The target is the bacterial peptide chaperone PqqD: MPILRRNPRLAWRDEPAARDRIVAALERGEPAGDEGWVLLIDGGQMHQLNLLAGEIWLLADGTRDEAAIAAELARRYDAPAEEIRADVEAFVADCLARGWLVAEDA

The starting nanobody is: EVKLVESGGGLVQPGGSLRLSCAASGFTANISAMGWYRQTPGKQRDLVADIYHNGRTNYGDSVKGRFTISRDNTKNTVYLQMNSLKPEDTAVYYCAAHYLGSGGFDRWGQGTQVTVSS

Predicted structure:
């Protein structure tokens, strides 16, 4: 299974304070909406990644394949593992198509 | 915020075809799937078709074999090709998007009317 790595030519950063605000809102039962905590620049356009998308992004650090990312997130979140895996598969597929992630043989 | 804009609805004779488009704009990397639901007056919205970024598709039973959903990854746009249209397909068709980490479809377009009548 290929190892996933962020494209090193993309500028991005995480915002831990924003993540904390999103988590606090969800713990209060409020919708988090479109708020993001990872920002990245592609072609001069800014993109914000929501809670789960940002978590996947940070775990794609050149040490994990897709299944390992899904397994790690299933441990962190009290959510059905199949739902986490489906979302990880969808986000990884989109990122590969955009050139935001690269797949490398282990 | 993601914004969804539908187009392609209209009036068509039974047996005819239409193609619906839905373009997403905004922070679209948070979308895991897009699709269409339809609604007639007094009824709940029913799934017509959806497509995930990994290519997985689902269709409502009444449209299988007649409708095809597809995706243009370069434009964040999904298409619904509707063939062999029947009067029963008359409805408002809503584009919908599912956010990563949510339990359902979170964003809806304004809807486009499809009318199948002689």
């Amino acid at each position: 299974m290929p190892i996933l790595r962020r494209n090193p030519r993309l500028a991005w950063r995480d915002e831990p304070a924003a993540r904390d605000r999103i988590v606090a809102a969800l713990e209060r039962g409020e919708p988090a909406g479109d708020e993001g905590w990872v920002l990245l620049i592609d072609g001069g356009q800014m993109h914000q990644l929501n809670l789960l998308a940002g978590e996947i992004w940070l775990l794609a650090d050149g040490t994990r394949d897709e299944a390992a990312i899904a397994a790690e997130l299933a441990r962190r979140y009290d959510a059905p593992a199949e739902e986490i895996r489906a979302d990880v598969e969808a986000f990884v597929a989109d990122c590969l198509a955009r050139g935001w992630l690269v797949a490398e043989d282990a | 915020e993601v914004k969804l804009v539908e187009s392609g609805g209209g009036l068509v004779q039974p047996g005819g075809s239409l193609r619906l488009s839905c373009a997403a704009s905004g922070f679209t990397a948070n979308i895991s799937a897009m699709g269409w639901y339809r609604q007639t007056p007094g009824k709940q919205r029913d799934l017509v078709a959806d497509i995930y970024h990994n290519g997985r598709t689902n269709y409502g039973d009444s449209v299988k074999g007649r409708f095809t959903i597809s995706r243009d990854n370069t434009k964040n746009t999904v298409y619904l090709q509707m063939n062999s249209l029947k009067p029963e397909d008359t409805a408002v068709y809503y584009c919908a998007a599912h956010y990563l980490g949510s339990g359902g479809f979170d964003r809806w377009g304004q809807g486009t009317q499809v009318t199948v009548s002689s």

The site combines a target strand (His47 to Leu49), the adjoining Asn50, and a helical face that includes Ala53, Asp87, Ala90, Phe91 and Asp94. Target loops add Asp34 and Trp100. Numbering runs sequentially along each chain, without an antibody scheme. All structures and binding outcomes here are computational estimates, and none has been measured. Mutations are always in the binder.

Trial 1 changes histidine 53 to serine in CDR2, and predicted affinity increases. The histidine lies against target Ala90 and Asp94, whereas serine touches only Ala90. A small side chain may simply fit more comfortably against this helix, even with less contact. Ser53 is carried forward.

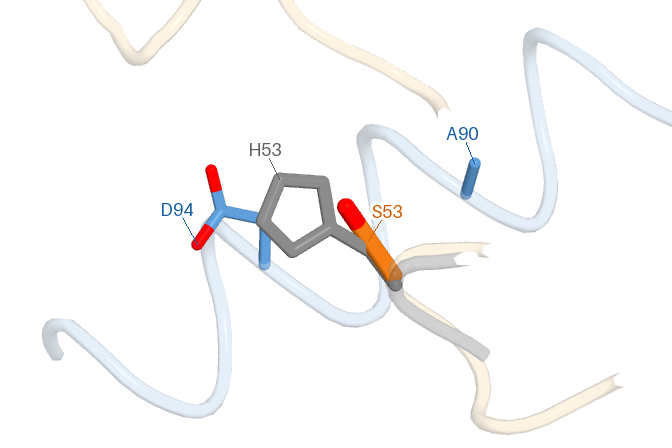
Histidine 53 to serine beside target Ala90 and Asp94, with the old side chain gray, the new one orange and target residues blue. Each close-up shows one of several predicted models, with close polar atoms joined by dashes; the discussion ignores those that don't recur across predictions.

Trial 2 combines asparagine 30 to tyrosine in CDR1 with arginine 107 to tyrosine in CDR3, giving a far poorer predicted binder than the best design so far. Asn30 hydrogen-bonds to the backbone of target Gln48 and Asn50 and rests against Leu49, while Arg107 forms a salt bridge with target Asp34. The variant cannot be placed reliably, so its contacts are unknown, and neither mutation can be singled out.

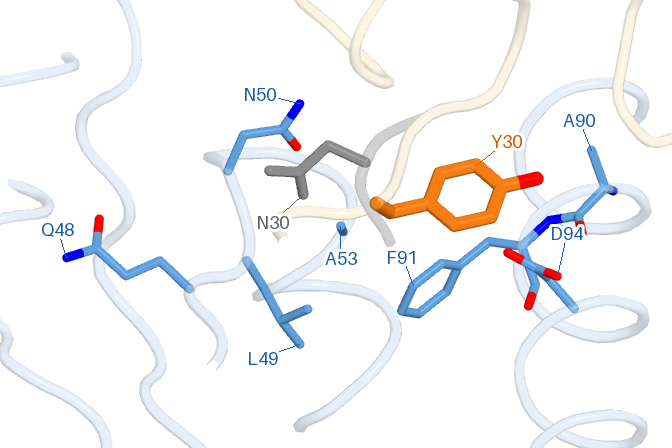
Asparagine 30 to tyrosine near target Gln48, Leu49, Asn50 and Phe91.

Trial 3 changes asparagine 30 to glutamine, and predicted affinity decreases sharply. Glutamine keeps the amide and adds just one methylene, yet no dependable binding geometry emerges. The likely lesson is reach: the target backbone cannot easily move to meet a longer side chain.

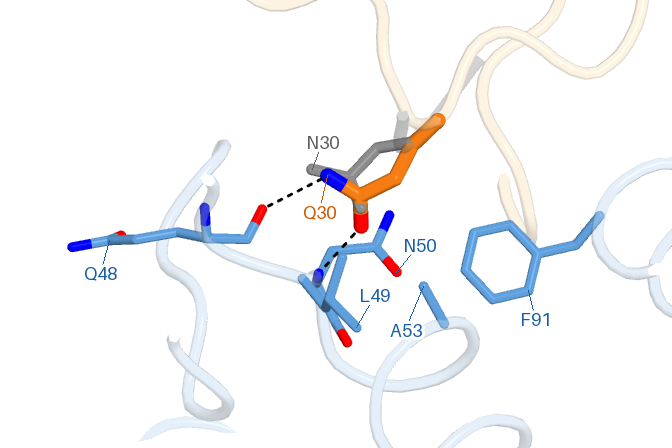
Asparagine 30 to glutamine near target Gln48, Leu49 and Asn50.

Trial 4, tyrosine 99 to arginine in CDR3, yields a poorer predicted binder. Tyrosine touches and hydrogen-bonds to target Asp34. Arginine makes a salt bridge there and bonds to the backbone of target Ala32 and Gly33, while binder Val2 and Phe27 also pick up contacts with Asp34. However, binder Thr28 loses its hydrogen bond to target Arg98, so engaging this loop more closely may come at a cost elsewhere.

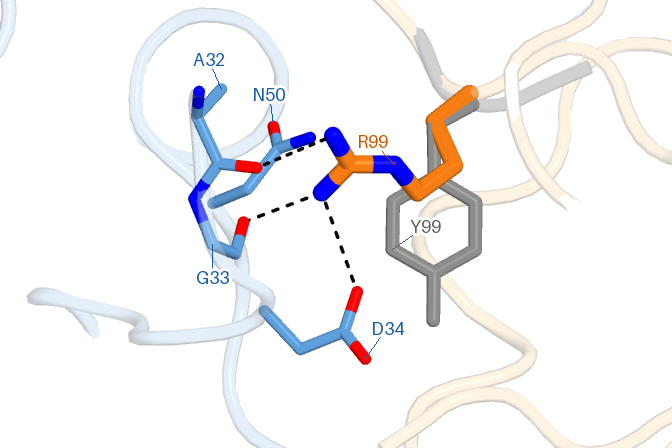
Tyrosine 99 to arginine with target Ala32, Gly33, Asp34 and Asn50.

Trial 5 changes phenylalanine 105 to tyrosine in CDR3, and the result is a better predicted binder. Neither ring makes lasting contact with the target. Elsewhere, binder Ser32 now meets target Asp87, and binder Tyr52 settles against Ala86 and Ala90. The added hydroxyl may act indirectly, through the way the loops sit. Tyr105 is kept.

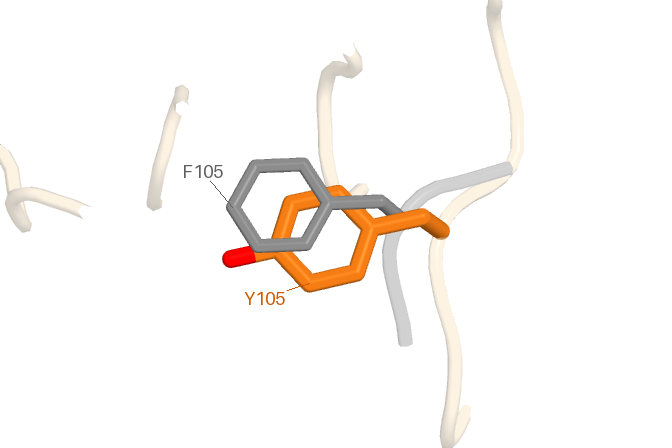
Phenylalanine 105 to tyrosine, with no target residue near enough to draw.

Trial 6 pairs tyrosine 52 to histidine in CDR2 with glycine 101 to aspartate in CDR3, and predicted affinity decreases greatly. Tyr52 covers target Ala86 and Ala90, and the Gly101 backbone hydrogen-bonds to target Asp87. The variant has no trustworthy pose. Aspartate could repel Asp87 or strain the loop, and histidine could cover the alanines less well, but these effects are not separated.

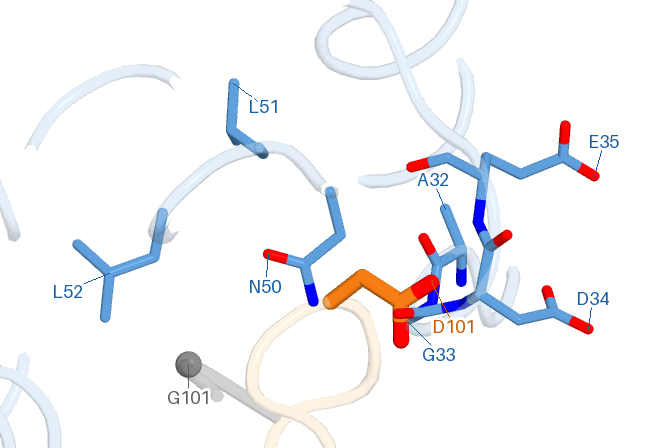
Glycine 101 to aspartate, overlaid on the earlier design's pose, near target Asp34, Glu35, Asn50 and Leu52.

In trial 7, aspartate 106 to asparagine in CDR3 makes a much poorer predicted binder. Neither residue steadily touches the target, but binder Ser32 and Tyr52 lose their contacts with the target helix. The charge may help organize CDR3, although the contacts alone do not explain so large a drop.

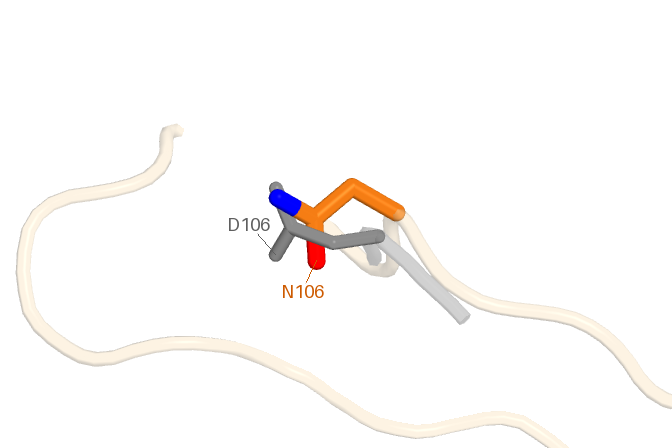
Aspartate 106 to asparagine, with no target residue close enough to show.

Trial 8 tests arginine 107 to tyrosine alone, and predicted affinity decreases steeply. In the best design so far, the arginine only grazes target Asp34. Tyrosine gains a hydrogen bond to it, but binder Ser32 loses contact with target Asp87, and binder Leu100 with target Leu52. A new bond at the edge apparently cannot make up for losing the positive charge or disturbing the center.

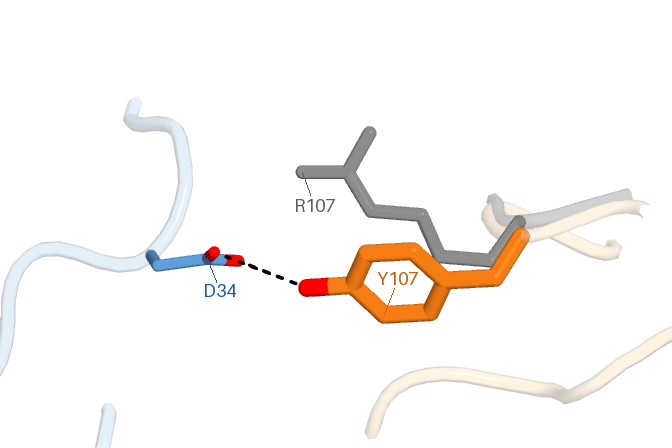
Arginine 107 to tyrosine beside target Asp34.

Trial 9 changes leucine 100 to arginine in CDR3 and gives a far poorer predicted binder. Leucine nestles among target Leu52, Ala53, Asp87 and Phe91, with its backbone bonded to Asn50. With arginine, the complex is too uncertain to interpret. A long, charged side chain probably suits this largely nonpolar patch badly, despite the nearby aspartate.

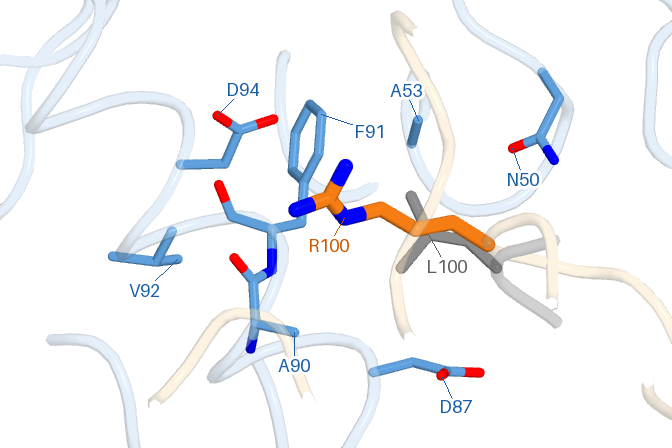
Leucine 100 to arginine, overlaid on the earlier design's pose, among target Asn50, Ala53, Asp87 and Phe91.

Trial 10 introduces asparagine 30 to tyrosine and glycine 101 to tyrosine, and predicted affinity decreases by a wide margin. The original residues hydrogen-bond to target Gln48, Asn50 and Asp87, and no convincing arrangement is found for their replacements. Large rings plausibly crowd places where the chains approach closely, though either mutation could be responsible.

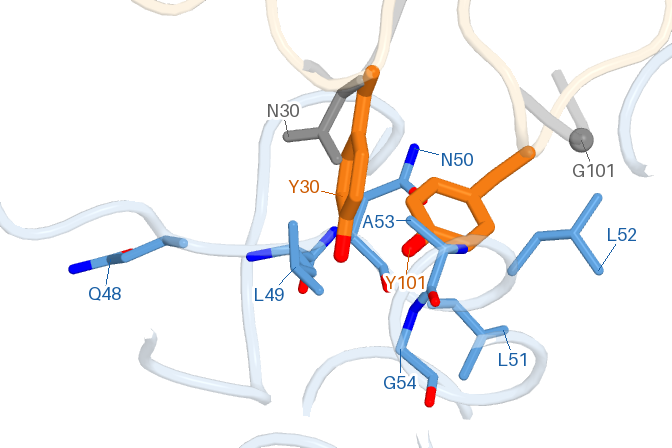
Asparagine 30 to tyrosine and glycine 101 to tyrosine, overlaid on the earlier design's pose, along target Gln48 to Gly54.

Trial 11 combines alanine 29 to serine in CDR1 with tyrosine 99 to valine, producing a much poorer predicted binder. Position 29 trades contact with target Trp100 for a hydrogen bond to His47. Valine gives up the tyrosine's contacts with target Gly33 and Asp34 and only brushes Asn50. Binder Phe27 shifts from target His47 to Asp34, and binder Ser32 and Tyr52 lose helix contacts, although Asn54 gains a bond to target Glu89.

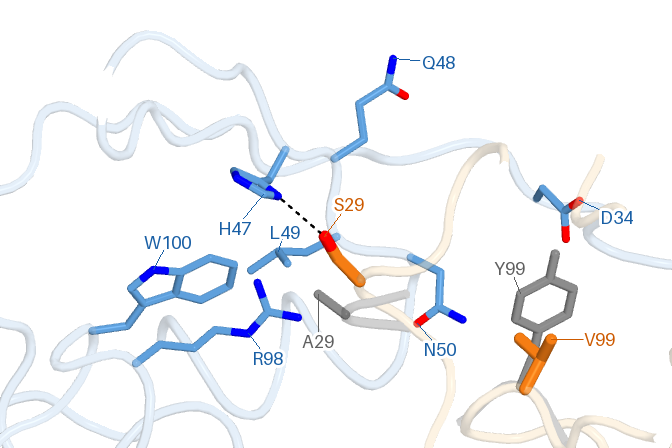
Alanine 29 to serine and tyrosine 99 to valine with target Asp34, His47, Asn50 and Trp100.

Trial 12 pairs alanine 29 to serine with tyrosine 99 to glutamate, and predicted affinity again decreases sharply. Serine bonds to target His47 while staying against Trp100, and glutamate hardly reaches target Asn50. Binder Phe27 again leaves His47 for Asp34, and Ser32 and Tyr52 again lose helix contacts. The repeated pattern suggests that serine displaces CDR1, but it is never tested alone.

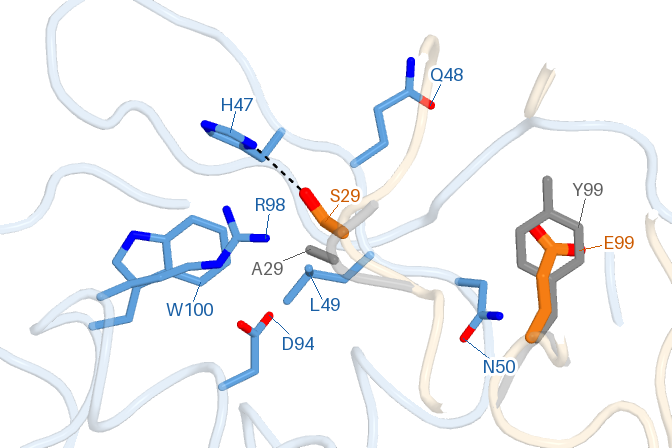
Alanine 29 to serine and tyrosine 99 to glutamate with target His47, Asn50 and Trp100.

With leucine 100 to phenylalanine and arginine 107 to proline, trial 13 gives a far poorer predicted binder. Leu100 occupies the patch around target Phe91, Arg107 lies at the fringe near target Asp34, and the variant's placement is unresolved. The ring may be too bulky, or proline may distort the base of CDR3.

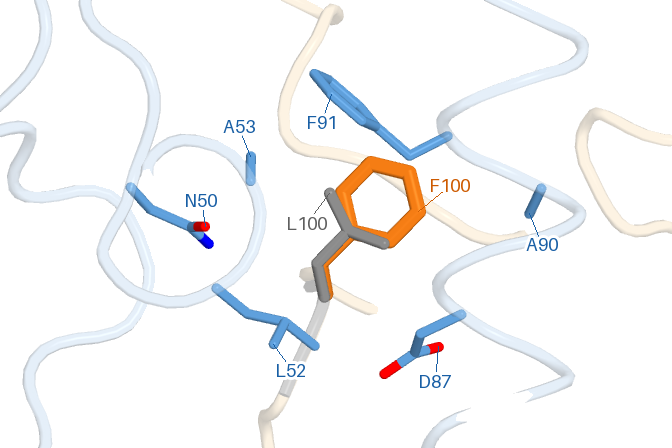
Leucine 100 to phenylalanine among target Leu52, Ala53, Asp87 and Phe91.

Trial 14 changes tyrosine 52 to phenylalanine and tyrosine 99 to aspartate, and predicted affinity decreases greatly. The tyrosines lie against target Ala86 and Ala90 and against Gly33 and Asp34, respectively, and the new contacts cannot be assigned with confidence. Repulsion between Asp99 and target Asp34 is plausible, but the missing hydroxyl at position 52 could also matter.

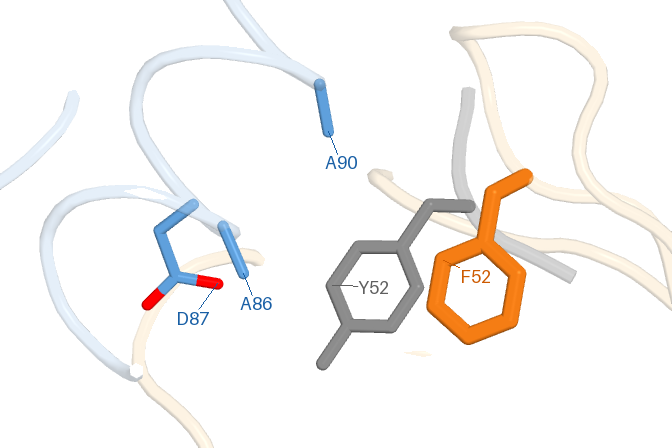
Tyrosine 52 to phenylalanine beside target Ala86, Asp87 and Ala90.

Trial 15, tyrosine 99 to threonine, leaves predicted affinity about unchanged. Threonine lets go of target Gly33 and Asp34 and just skims Asn50. Binder Asn54 gains a hydrogen bond to target Glu89, while Ser32 and Tyr52 lose their helix contacts. The ring at 99 therefore seems dispensable, and losing those helix contacts is not always costly. The best design so far keeps Tyr99.

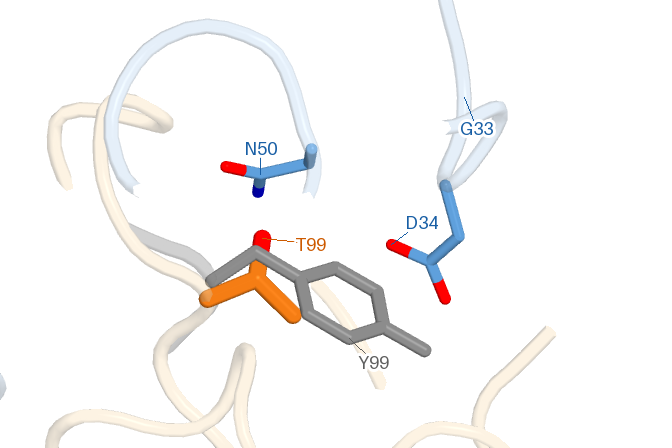
Tyrosine 99 to threonine with target Gly33, Asp34 and Asn50.

Trial 16 combines histidine 98 to lysine with leucine 100 to isoleucine, both in CDR3, and predicted affinity increases. The histidine's hydrogen bond to target Asp87 becomes a salt bridge. Isoleucine retains the backbone bond to target Asn50 and the contacts with Leu52, Ala53, Asp87 and Phe91. Charge pairing is an appealing explanation, but isoleucine's shape may contribute too. Both mutations are carried forward.

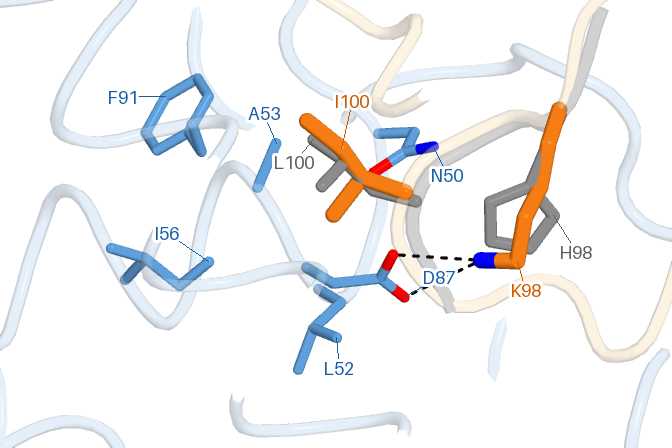
Histidine 98 to lysine and leucine 100 to isoleucine with target Asn50, Leu52, Ala53, Asp87 and Phe91.

Trial 17 changes phenylalanine 27 to histidine in CDR1 and serine 102 to asparagine in CDR3, making a poorer predicted binder. Phe27 sits against target His47, Leu49 and Trp100, whereas histidine makes only glancing contact with Met46. Position 102 stays at the margin of target Asp87, and binder Ser32 and Tyr52 lose their helix contacts. Lost hydrophobic coverage at 27 is a likely cause, though it is not isolated.

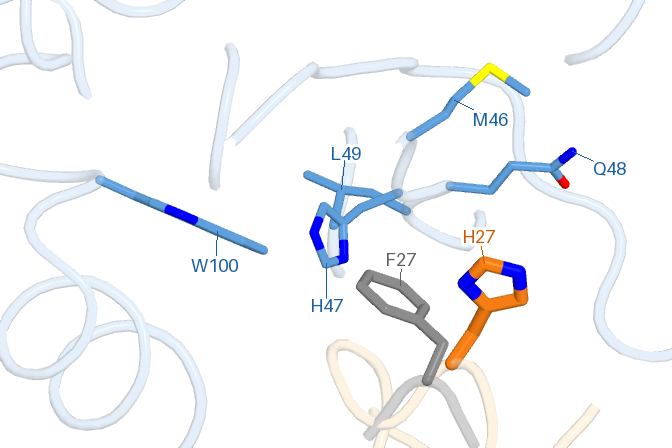
Phenylalanine 27 to histidine near target Met46, His47, Leu49 and Trp100.

The best design overall comes from trial 16 and carries histidine 53 to serine, histidine 98 to lysine, leucine 100 to isoleucine and phenylalanine 105 to tyrosine. It is a far better predicted binder than the start, with a confidently modelled interface.

Its sequence is: EVKLVESGGGLVQPGGSLRLSCAASGFTANISAMGWYRQTPGKQRDLVADIYSNGRTNYGDSVKGRFTISRDNTKNTVYLQMNSLKPEDTAVYYCAAKYIGSGGYDRWGQGTQVTVSS

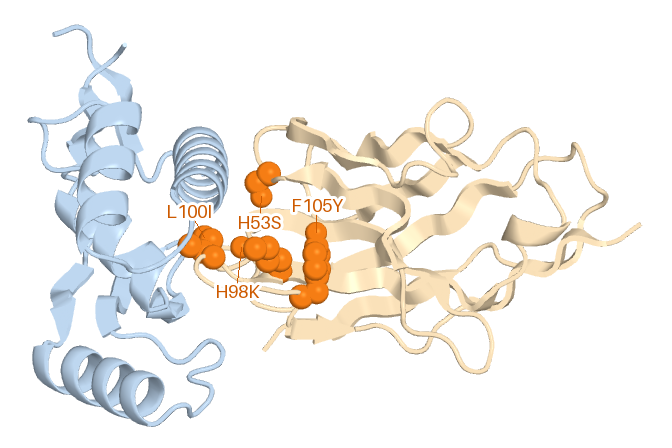
The whole final complex, with the target pale blue, the binder pale orange and side chains that differ from the start as orange spheres.

For this target, the predictions favor a branched aliphatic residue at binder position 100 against target Leu52, Ala53 and Phe91, together with lysine at 98 to pair with Asp87. Binder Ser32 and the Gly101 backbone hydrogen-bond to that same aspartate. In CDR1, they favor asparagine at 30 for its fit to the target backbone, with nonpolar Phe27 and Ala29 against target Trp100 and Thr28 bonded to Arg98. In CDR2, a small serine at 53 joins Tyr52 and Asn54 around target Ala90.

The predictions also prefer Tyr105, Asp106 and Arg107 in the binder, although these make little or no direct contact, while position 99 accepts tyrosine or threonine. They argue against lengthening residue 30, putting arginine at 99 or 100, and swapping Asp106 for asparagine or Arg107 for tyrosine. Bulky or acidic replacements for Gly101 and polar ones at 27 or 29 also look unfavorable, though that evidence comes only from paired mutations.